# Shaping a minibinder for a DUF503 protein

The target is a DUF503 domain-containing protein from an unclassified bacterium, possibly just one domain of it.

Target sequence: MDDVRIYTGTLIADLLYSSARSLKERRGPLRAISQRLRNNDFAVAQVGPADRVQRVFLAVTAVSGREGLLQKRLDEAERIIFAGEFEVADLRRVITSETFHSY

Starting binder, 86 residues: MYVERLIAAGLSREQAEEAIKAAKEYVKSFDDGGLDADNEEDFRFILNFFRVKFVRPLGKKFSDLSPEAQENIKEALREFLREYGR

The two are predicted to dock like this:
Amino acid sequence: MDDVRIYTGTLIADLLYSSARSLKERRGPLRAISQRLRNNDFAVAQVGPADRVQRVFLAVTAVSGREGLLQKRLDEAERIIFAGEFEVADLRRVITSETFHSY
Amino acid sequence: MYVERLIAAGLSREQAEEAIKAAKEYVKSFDDGGLDADNEEDFRFILNFFRVKFVRPLGKKFSDLSPEAQENIKEALREFLREYGR
């Protein structure tokens, strides 16, 4: 009964904004999706190359003590990503788990 | 019919039918009873679902498809939402 189980999940989204002609043009859409994710208590980071005008990689992470709850949380993040202004070229889900003994 | 539009866009009949079945199941996962065809966020939602689940596995990006194929897919998804999502 002293085992602590932790599940961590990350979505990695490959996002395209093909109409942008400058990094400035994608700033609003990128800020909007990132803020919506943060407002829902996800950790969000732009990862990979930062100088692509029409392409951005976004990492979104959550943690839970239960895998089922983690999967539902990642589904919520996926919904936010899919509703945004970017074309989603790919979306990957990576889940890891750890068990910590307490006492 | 939206299945025929997906076939016109380059999917086999089997792929098109699987896509519609998967889209129906995905829409059912929403607590509020589905997606609205006239809501642009809901349309972007289902379009990105399709892009990731049915276009990416072909080794392509949606934006790399011909303009006609892109339009056929978009029209199929709007027709799907009008029938199923409302």
């Amino acid at each position: 009964m002293d085992d602590v189980r932790i599940y961590t999940g990350t979505l990695i989204a490959d996002l395209l904004y093909s109409s942008a002609r400058s990094l400035k043009e994608r700033r609003g859409p990128l800020r909007a999706i990132s803020q919506r994710l943060r407002n829902n208590d996800f950790a969000v980071a732009q990862v990979g190359p930062a100088d692509r005008v029409q392409r951005v990689f976004l990492a979104v992470t959550a943690v839970s003590g239960r895998e089922g709850l983690l999967q539902k949380r990642l589904d919520e993040a996926e919904r936010i990503i899919f509703a945004g202004e970017f074309e989603v070229a790919d979306l990957r889900r990576v889940i890891t788990s750890e068990t910590f003994h307490s006492y | 019919m939206y299945v025929e539009r997906l076939i016109a866009a380059g999917l086999s009949r089997e792929q098109a039918e699987e896509a519609i079945k998967a889209a129906k199941e995905y829409v059912k996962s929403f607590d509020d009873g589905g997606l609205d065809a006239d809501n642009e966020e809901d349309f972007r939602f289902i379009l990105n679902f399709f892009r990731v689940k049915f276009v990416r596995p072909l080794g392509k990006k949606f934006s790399d498809l011909s303009p006609e194929a892109q339009e056929n897919i978009k029209e199929a998804l709007r027709e799907f939402l009008r029938e199923y999502g409302r």

The binder lays its third helix across a target helix, loop and strand. Binder Tyr26, Phe45, Phe49 and Val52 gather around target Phe82, while binder Arg44 and Asn48 hydrogen-bond to the nearby target backbone. On the flanks, binder Glu41 and Arg56 form salt bridges with target Arg36 and Asp90.

All structures and outcomes here come from computation, not experiment. Each mutant is built from the best design so far, the parent sequence, and compared with it. Mutations are always in the binder.

## 1. Positions 45 and 48

Problem: Phe45 packs against target Arg79 and Phe82, and Asn48 hydrogen-bonds to the target backbone at Phe82, Phe86 and Val88. What happens on changing phenylalanine 45 to lysine and asparagine 48 to serine?

Solution: The modelled interface deteriorates sharply, and no reliable pose emerges. Lysine may bring unwelcome charge near target Arg79, and serine may be too short to reach the backbone.

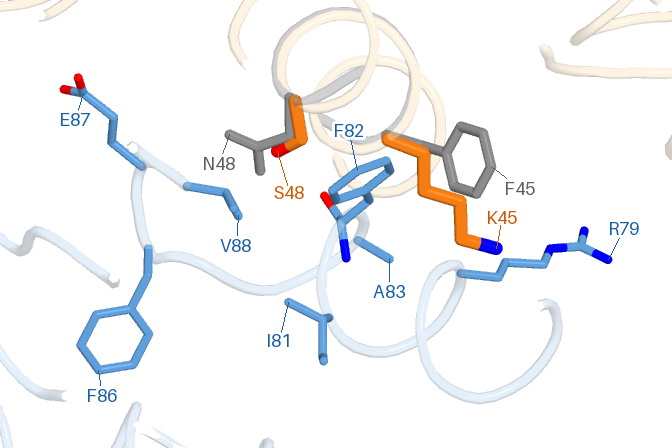
Lys45 and Ser48 overlaid on the parent's pose near target Arg79, Phe82 and Val88, with old side chains gray, new ones orange and target residues blue. These views use one predicted model apiece and draw its polar contacts as dashes; the text follows the consensus of the predictions, so the two can differ.

## 2. Positions 41 and 44

Problem: Glu41 pairs with target Arg36, while Arg44 hydrogen-bonds to the backbone of target Ala83 and Gly84. How do glutamate 41 to glutamine and arginine 44 to leucine fare?

Solution: The modelled interface deteriorates. Gln41 only grazes target Ala83, and Leu44 only brushes target Phe82. Losing arginine's hydrogen bonds is a plausible cause, though the salt bridge disappears too.

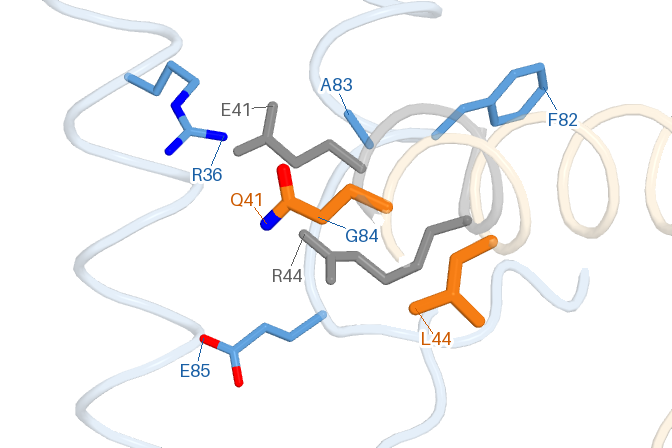
Gln41 and Leu44 with target Arg36, Ala83 and Gly84.

## 3. Positions 30 and 53

Problem: Phe30, in a loop, rests on target Arg79, and Lys53, on the third helix, has no steady partner. What follows from phenylalanine 30 to glycine and lysine 53 to tyrosine?

Solution: The modelled interface improves, and this mutant becomes the parent sequence. Tyr53 hydrogen-bonds to target Glu78 and packs against it and Phe82. Gly30 hardly meets target Arg79, but binder Tyr26 and Ser29 gain contacts there. The new ring probably helps enclose target Phe82, though either mutation could contribute.

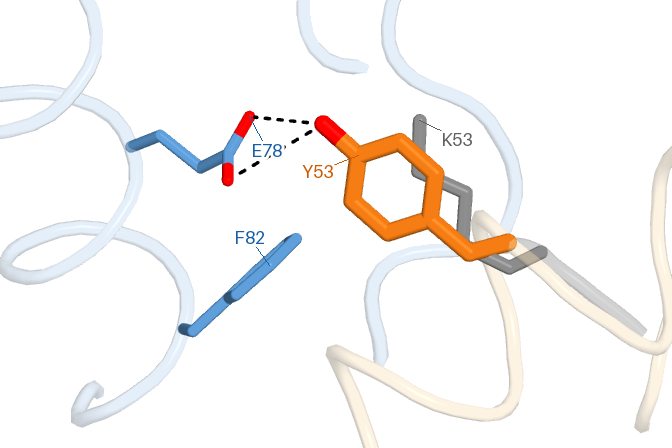
Lysine 53 to tyrosine, with target Glu78 and Phe82.

## 4. Positions 45 and 51

Problem: Phe45 now lies against target Arg79, Phe82 and Ala83, and Arg51 forms a salt bridge with target Glu87. What comes of phenylalanine 45 to tryptophan and arginine 51 to asparagine?

Solution: With no dependable pose, the modelled interface deteriorates badly. Tryptophan may crowd the target helix, while asparagine lacks arginine's charge and reach.

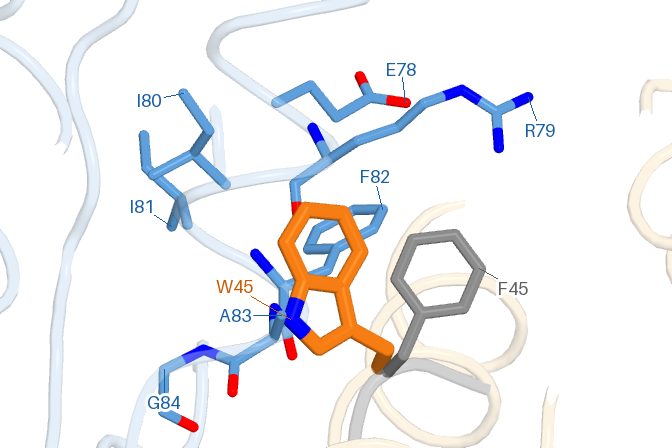
Trp45 overlaid on the parent's pose near target Arg79, Phe82 and Ala83.

## 5. Positions 45 and 48

Problem: Phe45 and Asn48 both touch target Phe82, and Asn48 also bonds to the backbone beyond it. What about phenylalanine 45 to tyrosine with asparagine 48 to isoleucine?

Solution: The modelled interface deteriorates severely, leaving the binder's placement uncertain. Isoleucine's side chain cannot hydrogen-bond, and tyrosine's hydroxyl may need room that is unavailable.

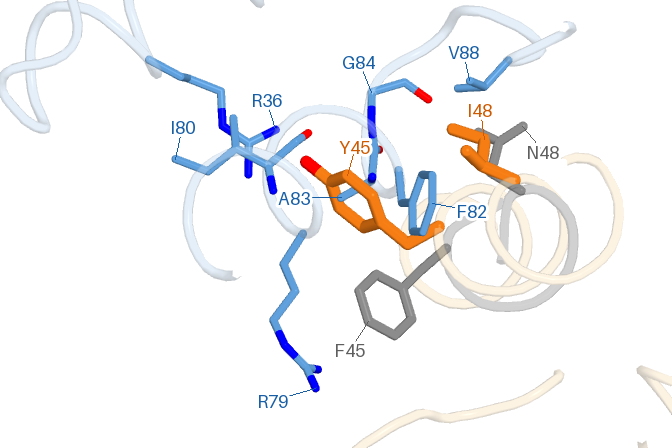
Tyr45 and Ile48 overlaid on the parent's pose near target Arg79, Phe82 and Val88.

## 6. Positions 45 and 62

Problem: Phe45 sits against the target helix, whereas Phe62, in a loop, only skims target Glu87. What do phenylalanine 45 to glycine and phenylalanine 62 to tyrosine do?

Solution: The modelled interface deteriorates greatly. The binder shifts, Gly45 scarcely reaches target Phe82 and Ala83, and Tyr62 finds no lasting partner. Glycine probably leaves a gap and may loosen the binder's helix.

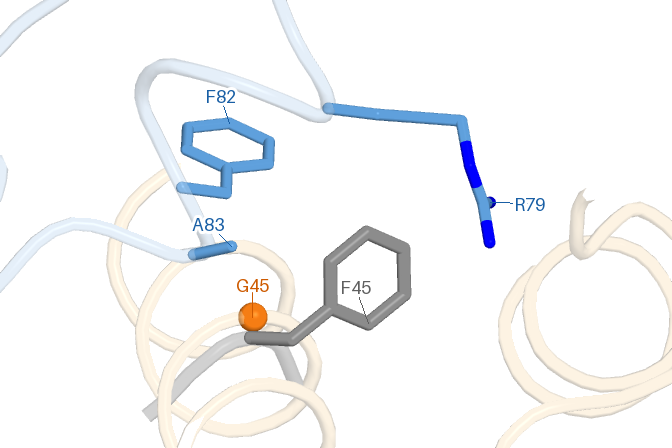
Phenylalanine 45 to glycine, with target Arg79, Phe82 and Ala83.

## 7. Positions 26 and 52

Problem: Tyr26 hydrogen-bonds to target Glu78 and packs on Arg79 and Phe82. Val52 nestles among target Phe82, Val88 and Leu91. How do tyrosine 26 to phenylalanine and valine 52 to isoleucine fare?

Solution: The modelled interface deteriorates steeply, and the pose cannot be trusted. The missing hydroxyl may matter, or isoleucine's extra carbon may overfill a snug site.

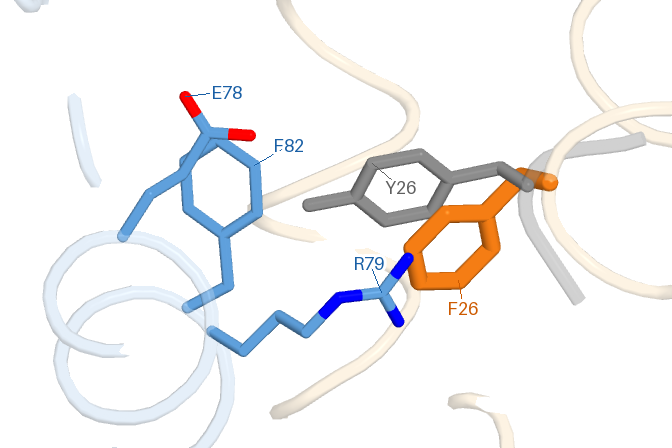
Phe26 overlaid on the parent's pose near target Glu78, Arg79 and Phe82.

## 8. Positions 51 and 53

Problem: Arg51 pairs with target Glu87, and Tyr53 touches target Glu78 and Phe82. What results from arginine 51 to serine and tyrosine 53 to lysine?

Solution: Here the modelled interface deteriorates. Ser51 just brushes target Val88. Lys53 forms a salt bridge with target Glu78 but gives up the packing on Phe82. The new charge pair apparently cannot make up for the combined losses.

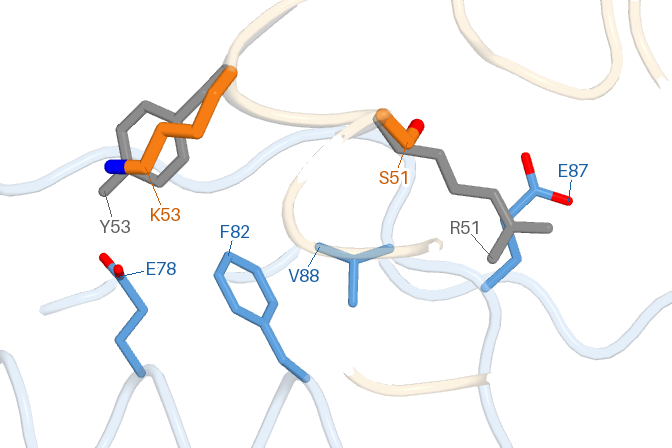
Ser51 and Lys53 with target Glu78, Phe82, Glu87 and Val88.

## 9. Positions 48 and 51

Problem: Asn48 bonds to the target backbone, and Arg51 to target Glu87. What is the effect of asparagine 48 to isoleucine and arginine 51 to phenylalanine?

Solution: The modelled interface deteriorates drastically, with no convincing pose. Both replacements are nonpolar, which probably leaves the target's polar groups without partners.

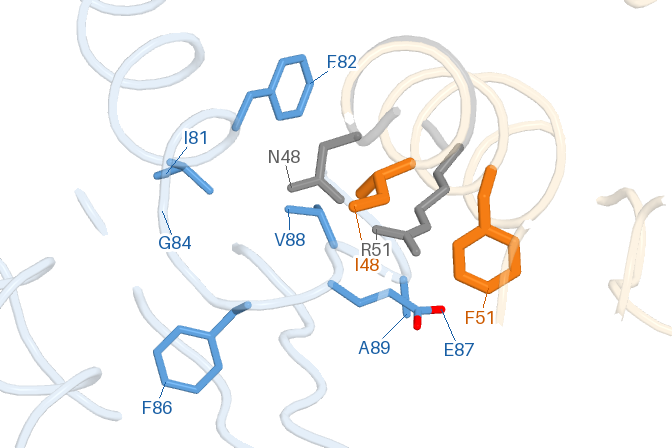
Ile48 and Phe51 overlaid on the parent's pose near target Phe86, Glu87 and Val88.

## 10. Positions 7 and 45

Problem: Ile7, in the first helix, has no steady target contact, while Phe45 packs on target Arg79, Phe82 and Ala83. What happens with isoleucine 7 to valine and phenylalanine 45 to isoleucine?

Solution: The modelled interface improves greatly, making this the new parent sequence. Ile45 keeps the same packing partners, and Val7 stays out of contact. Binder Ser63 gains a hydrogen bond to target Glu87, while several polar contacts vanish, including the bond from binder Tyr26 to target Glu78 and the Arg51 salt bridge. These contacts do not explain the gain. A compact nonpolar side chain may fit position 45 better, although Val7 could act indirectly.

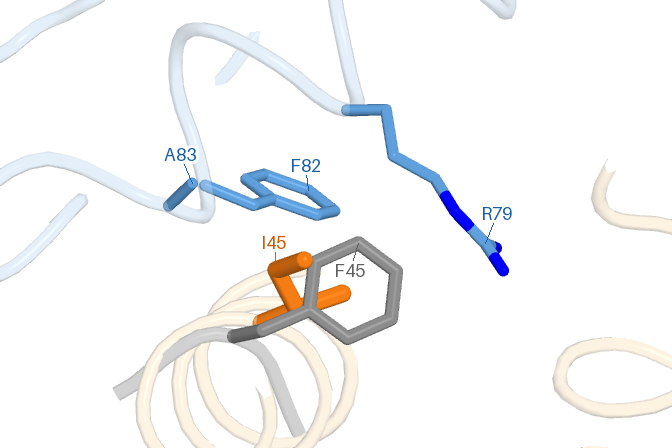
Phenylalanine 45 to isoleucine, with target Arg79, Phe82 and Ala83.

## 11. Positions 35 and 56

Problem: Leu35, in a loop, grazes target Arg79, and Arg56 forms a salt bridge with target Asp90. What follows from leucine 35 to isoleucine and arginine 56 to asparagine?

Solution: The modelled interface deteriorates sharply, and the binder finds no clear position. Short, neutral asparagine cannot replace the salt bridge, and isoleucine might disturb the loop.

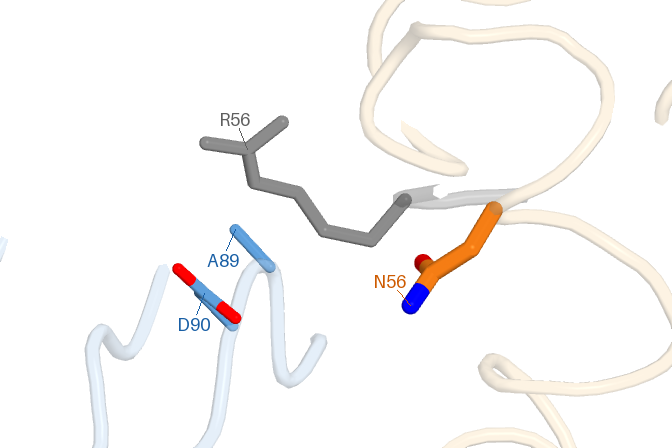
Asn56 overlaid on the parent's pose near target Ala89 and Asp90.

## 12. Positions 41 and 48

Problem: Glu41 contacts target Arg36 and Ala83, and Asn48 bonds to the target backbone. How do glutamate 41 to isoleucine and asparagine 48 to leucine fare?

Solution: The modelled interface deteriorates badly, without a reliable pose. Leucine resembles asparagine in size but has no amide, suggesting that bulk alone is insufficient at 48. The change at 41 may add to the loss.

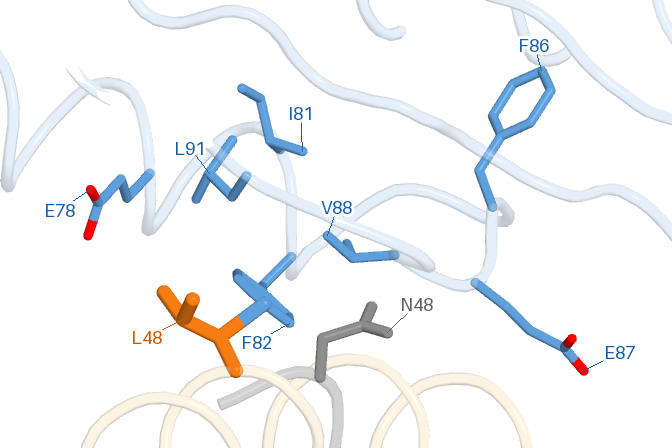
Asparagine 48 to leucine, with target Phe82, Phe86 and Val88.

## 13. Positions 44 and 48

Problem: Arg44 and Asn48 both hydrogen-bond to the target backbone around its loop. What comes of arginine 44 to glutamate and asparagine 48 to isoleucine?

Solution: Again the modelled interface deteriorates severely and the placement is uncertain. Neither new side chain can donate a hydrogen bond, and glutamate may be repelled by target Glu85.

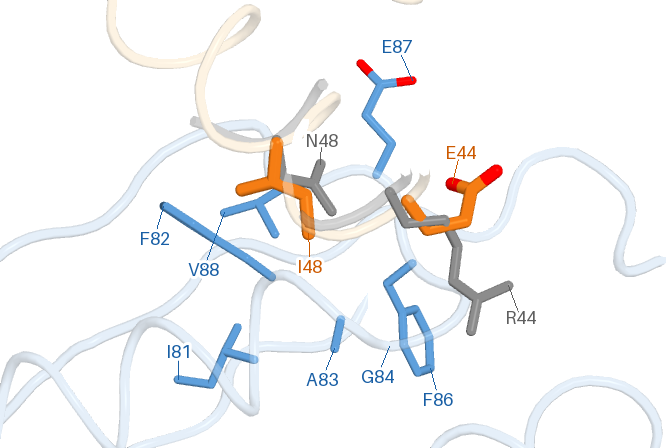
Glu44 and Ile48 overlaid on the parent's pose near target Ala83, Gly84 and Phe86.

## 14. Positions 49 and 63

Problem: Phe49 packs on target Phe82, and Ser63 hydrogen-bonds to target Glu87 through its backbone and side chain. What about phenylalanine 49 to histidine with serine 63 to asparagine?

Solution: The modelled interface deteriorates greatly, and no trustworthy pose remains. Histidine may be too polar for this ring contact, and asparagine may not reproduce serine's bonding geometry.

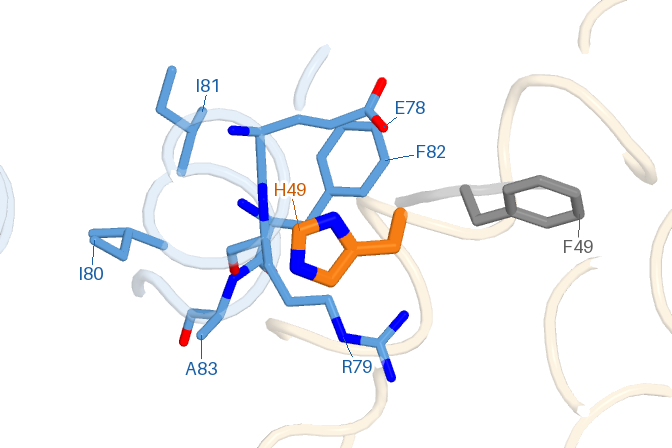
His49 overlaid on the parent's pose near target Glu78, Arg79 and Phe82.

## 15. Positions 31 and 41

Problem: Asp31 sits near the like charge of target Glu76, while Glu41 pairs with target Arg36. What do aspartate 31 to leucine and glutamate 41 to alanine do?

Solution: The modelled interface holds about steady, and the parent sequence stays. Leu31 packs on target Arg79, though binder Tyr26 and Ile45 each lose a contact there. Ala41 merely grazes target Ala83. The salt bridge may be dispensable, or relief of the repulsion may offset its loss.

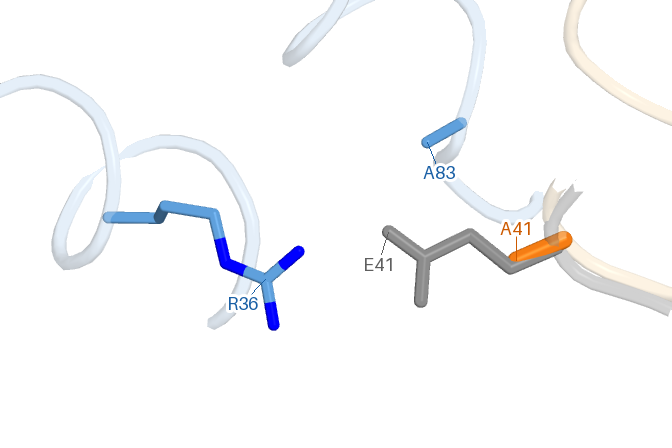
Glutamate 41 to alanine, with target Arg36 and Ala83.

## 16. Positions 26 and 49

Problem: Tyr26 touches target Arg79 and Phe82, and Phe49 also meets target Phe82. What results from tyrosine 26 to phenylalanine and phenylalanine 49 to tyrosine?

Solution: The modelled interface deteriorates steeply. Tyr49 still packs on target Phe82, but Phe26 no longer does, and binder Arg44 and Ile45 lose some packing. Moving a hydroxyl between the rings may unsettle the cluster.

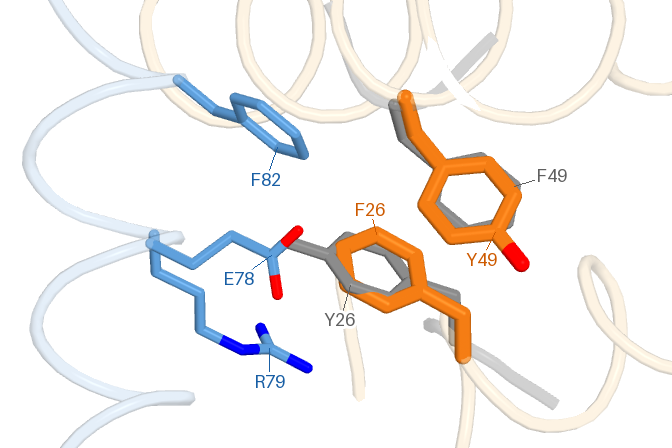
Phe26 and Tyr49 with target Glu78, Arg79 and Phe82.

## 17. Positions 49 and 63

Problem: Phe49 rests on target Phe82, and Ser63 bonds to target Glu87. What is the effect of phenylalanine 49 to tyrosine and serine 63 to alanine?

Solution: The modelled interface deteriorates drastically. The pose moves, and neither new residue keeps a steady contact. Position 49 may tolerate polar groups poorly, although serine's lost hydroxyl could also be responsible.

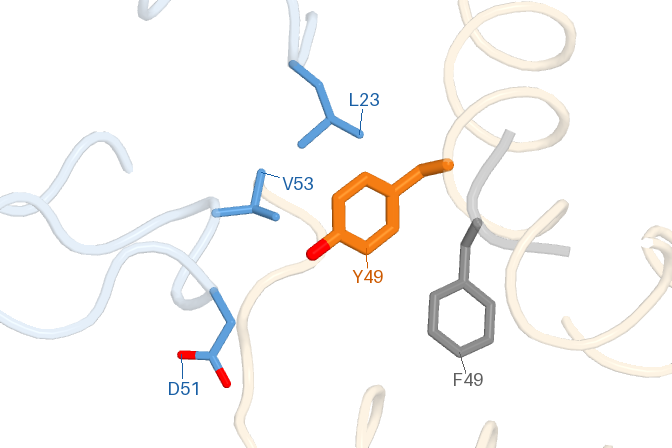
Phenylalanine 49 to tyrosine, with the parent overlaid on the mutant's pose and target Leu23, Asp51 and Val53 drawn.

## 18. Positions 52 and 56

Problem: Val52 packs among target Phe82, Val88 and Leu91, and Arg56 pairs with target Asp90. What happens with valine 52 to arginine and arginine 56 to leucine?

Solution: Lacking any credible pose, the modelled interface deteriorates badly. The exchange probably mismatches both sites, putting a long charged chain in a greasy patch and a greasy one beside an acid.

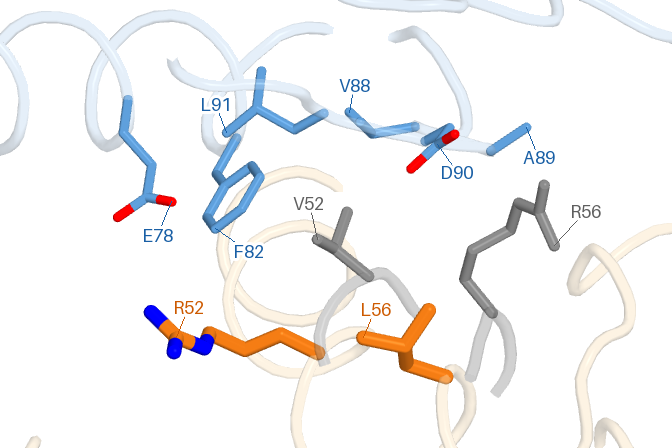
Arg52 and Leu56 overlaid on the parent's pose near target Phe82, Val88, Asp90 and Leu91.

## 19. Positions 41 and 56

Problem: Glu41 and Arg56 form salt bridges with target Arg36 and Asp90, respectively. How do glutamate 41 to proline and arginine 56 to lysine fare?

Solution: The modelled interface deteriorates sharply. The binder shifts, Pro41 has no steady partner, and Lys56 pairs with target Asp75 instead. Proline may distort the helix, or positive charge alone may be insufficient at 56.

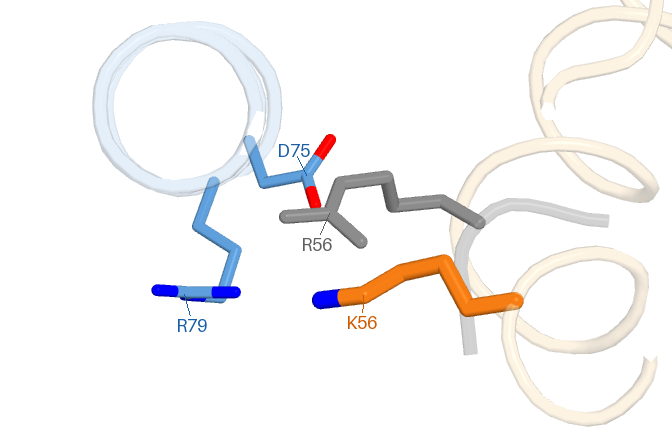
Arginine 56 to lysine, with the parent overlaid on the mutant's pose and target Asp75 and Arg79 drawn.

## What this target wants

The best design is mutant 10, whose modelled interface is confidently placed and much improved over the start. It carries isoleucine 7 to valine, phenylalanine 30 to glycine, phenylalanine 45 to isoleucine and lysine 53 to tyrosine.

Final sequence: MYVERLVAAGLSREQAEEAIKAAKEYVKSGDDGGLDADNEEDFRIILNFFRVYFVRPLGKKFSDLSPEAQENIKEALREFLREYGR

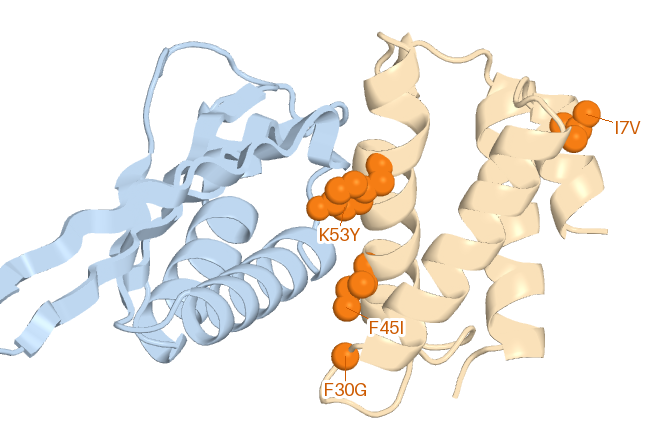
The final complex, with the target pale blue, the binder pale orange and side chains that differ from the start as orange spheres.

Mutations came in pairs, so each position's role is an inference. The predictions favor enclosing target Phe82 with aromatic rings at binder Tyr26, Phe49 and Tyr53, and compact nonpolar side chains at Ile45 and Val52.

Around that core, they favor hydrogen-bond donors facing the target backbone, namely binder Arg44 and especially Asn48, whose every replacement accompanies a large predicted loss. Along the target strand, they favor binder Arg56 at target Asp90, and binder Arg51 and Ser63 at target Glu87. Binder Glu41 appears more negotiable.

The predictions argue against nonpolar residues at binder position 48, polar rings at 49, larger side chains at 52, and glycine, lysine or bigger rings at 45.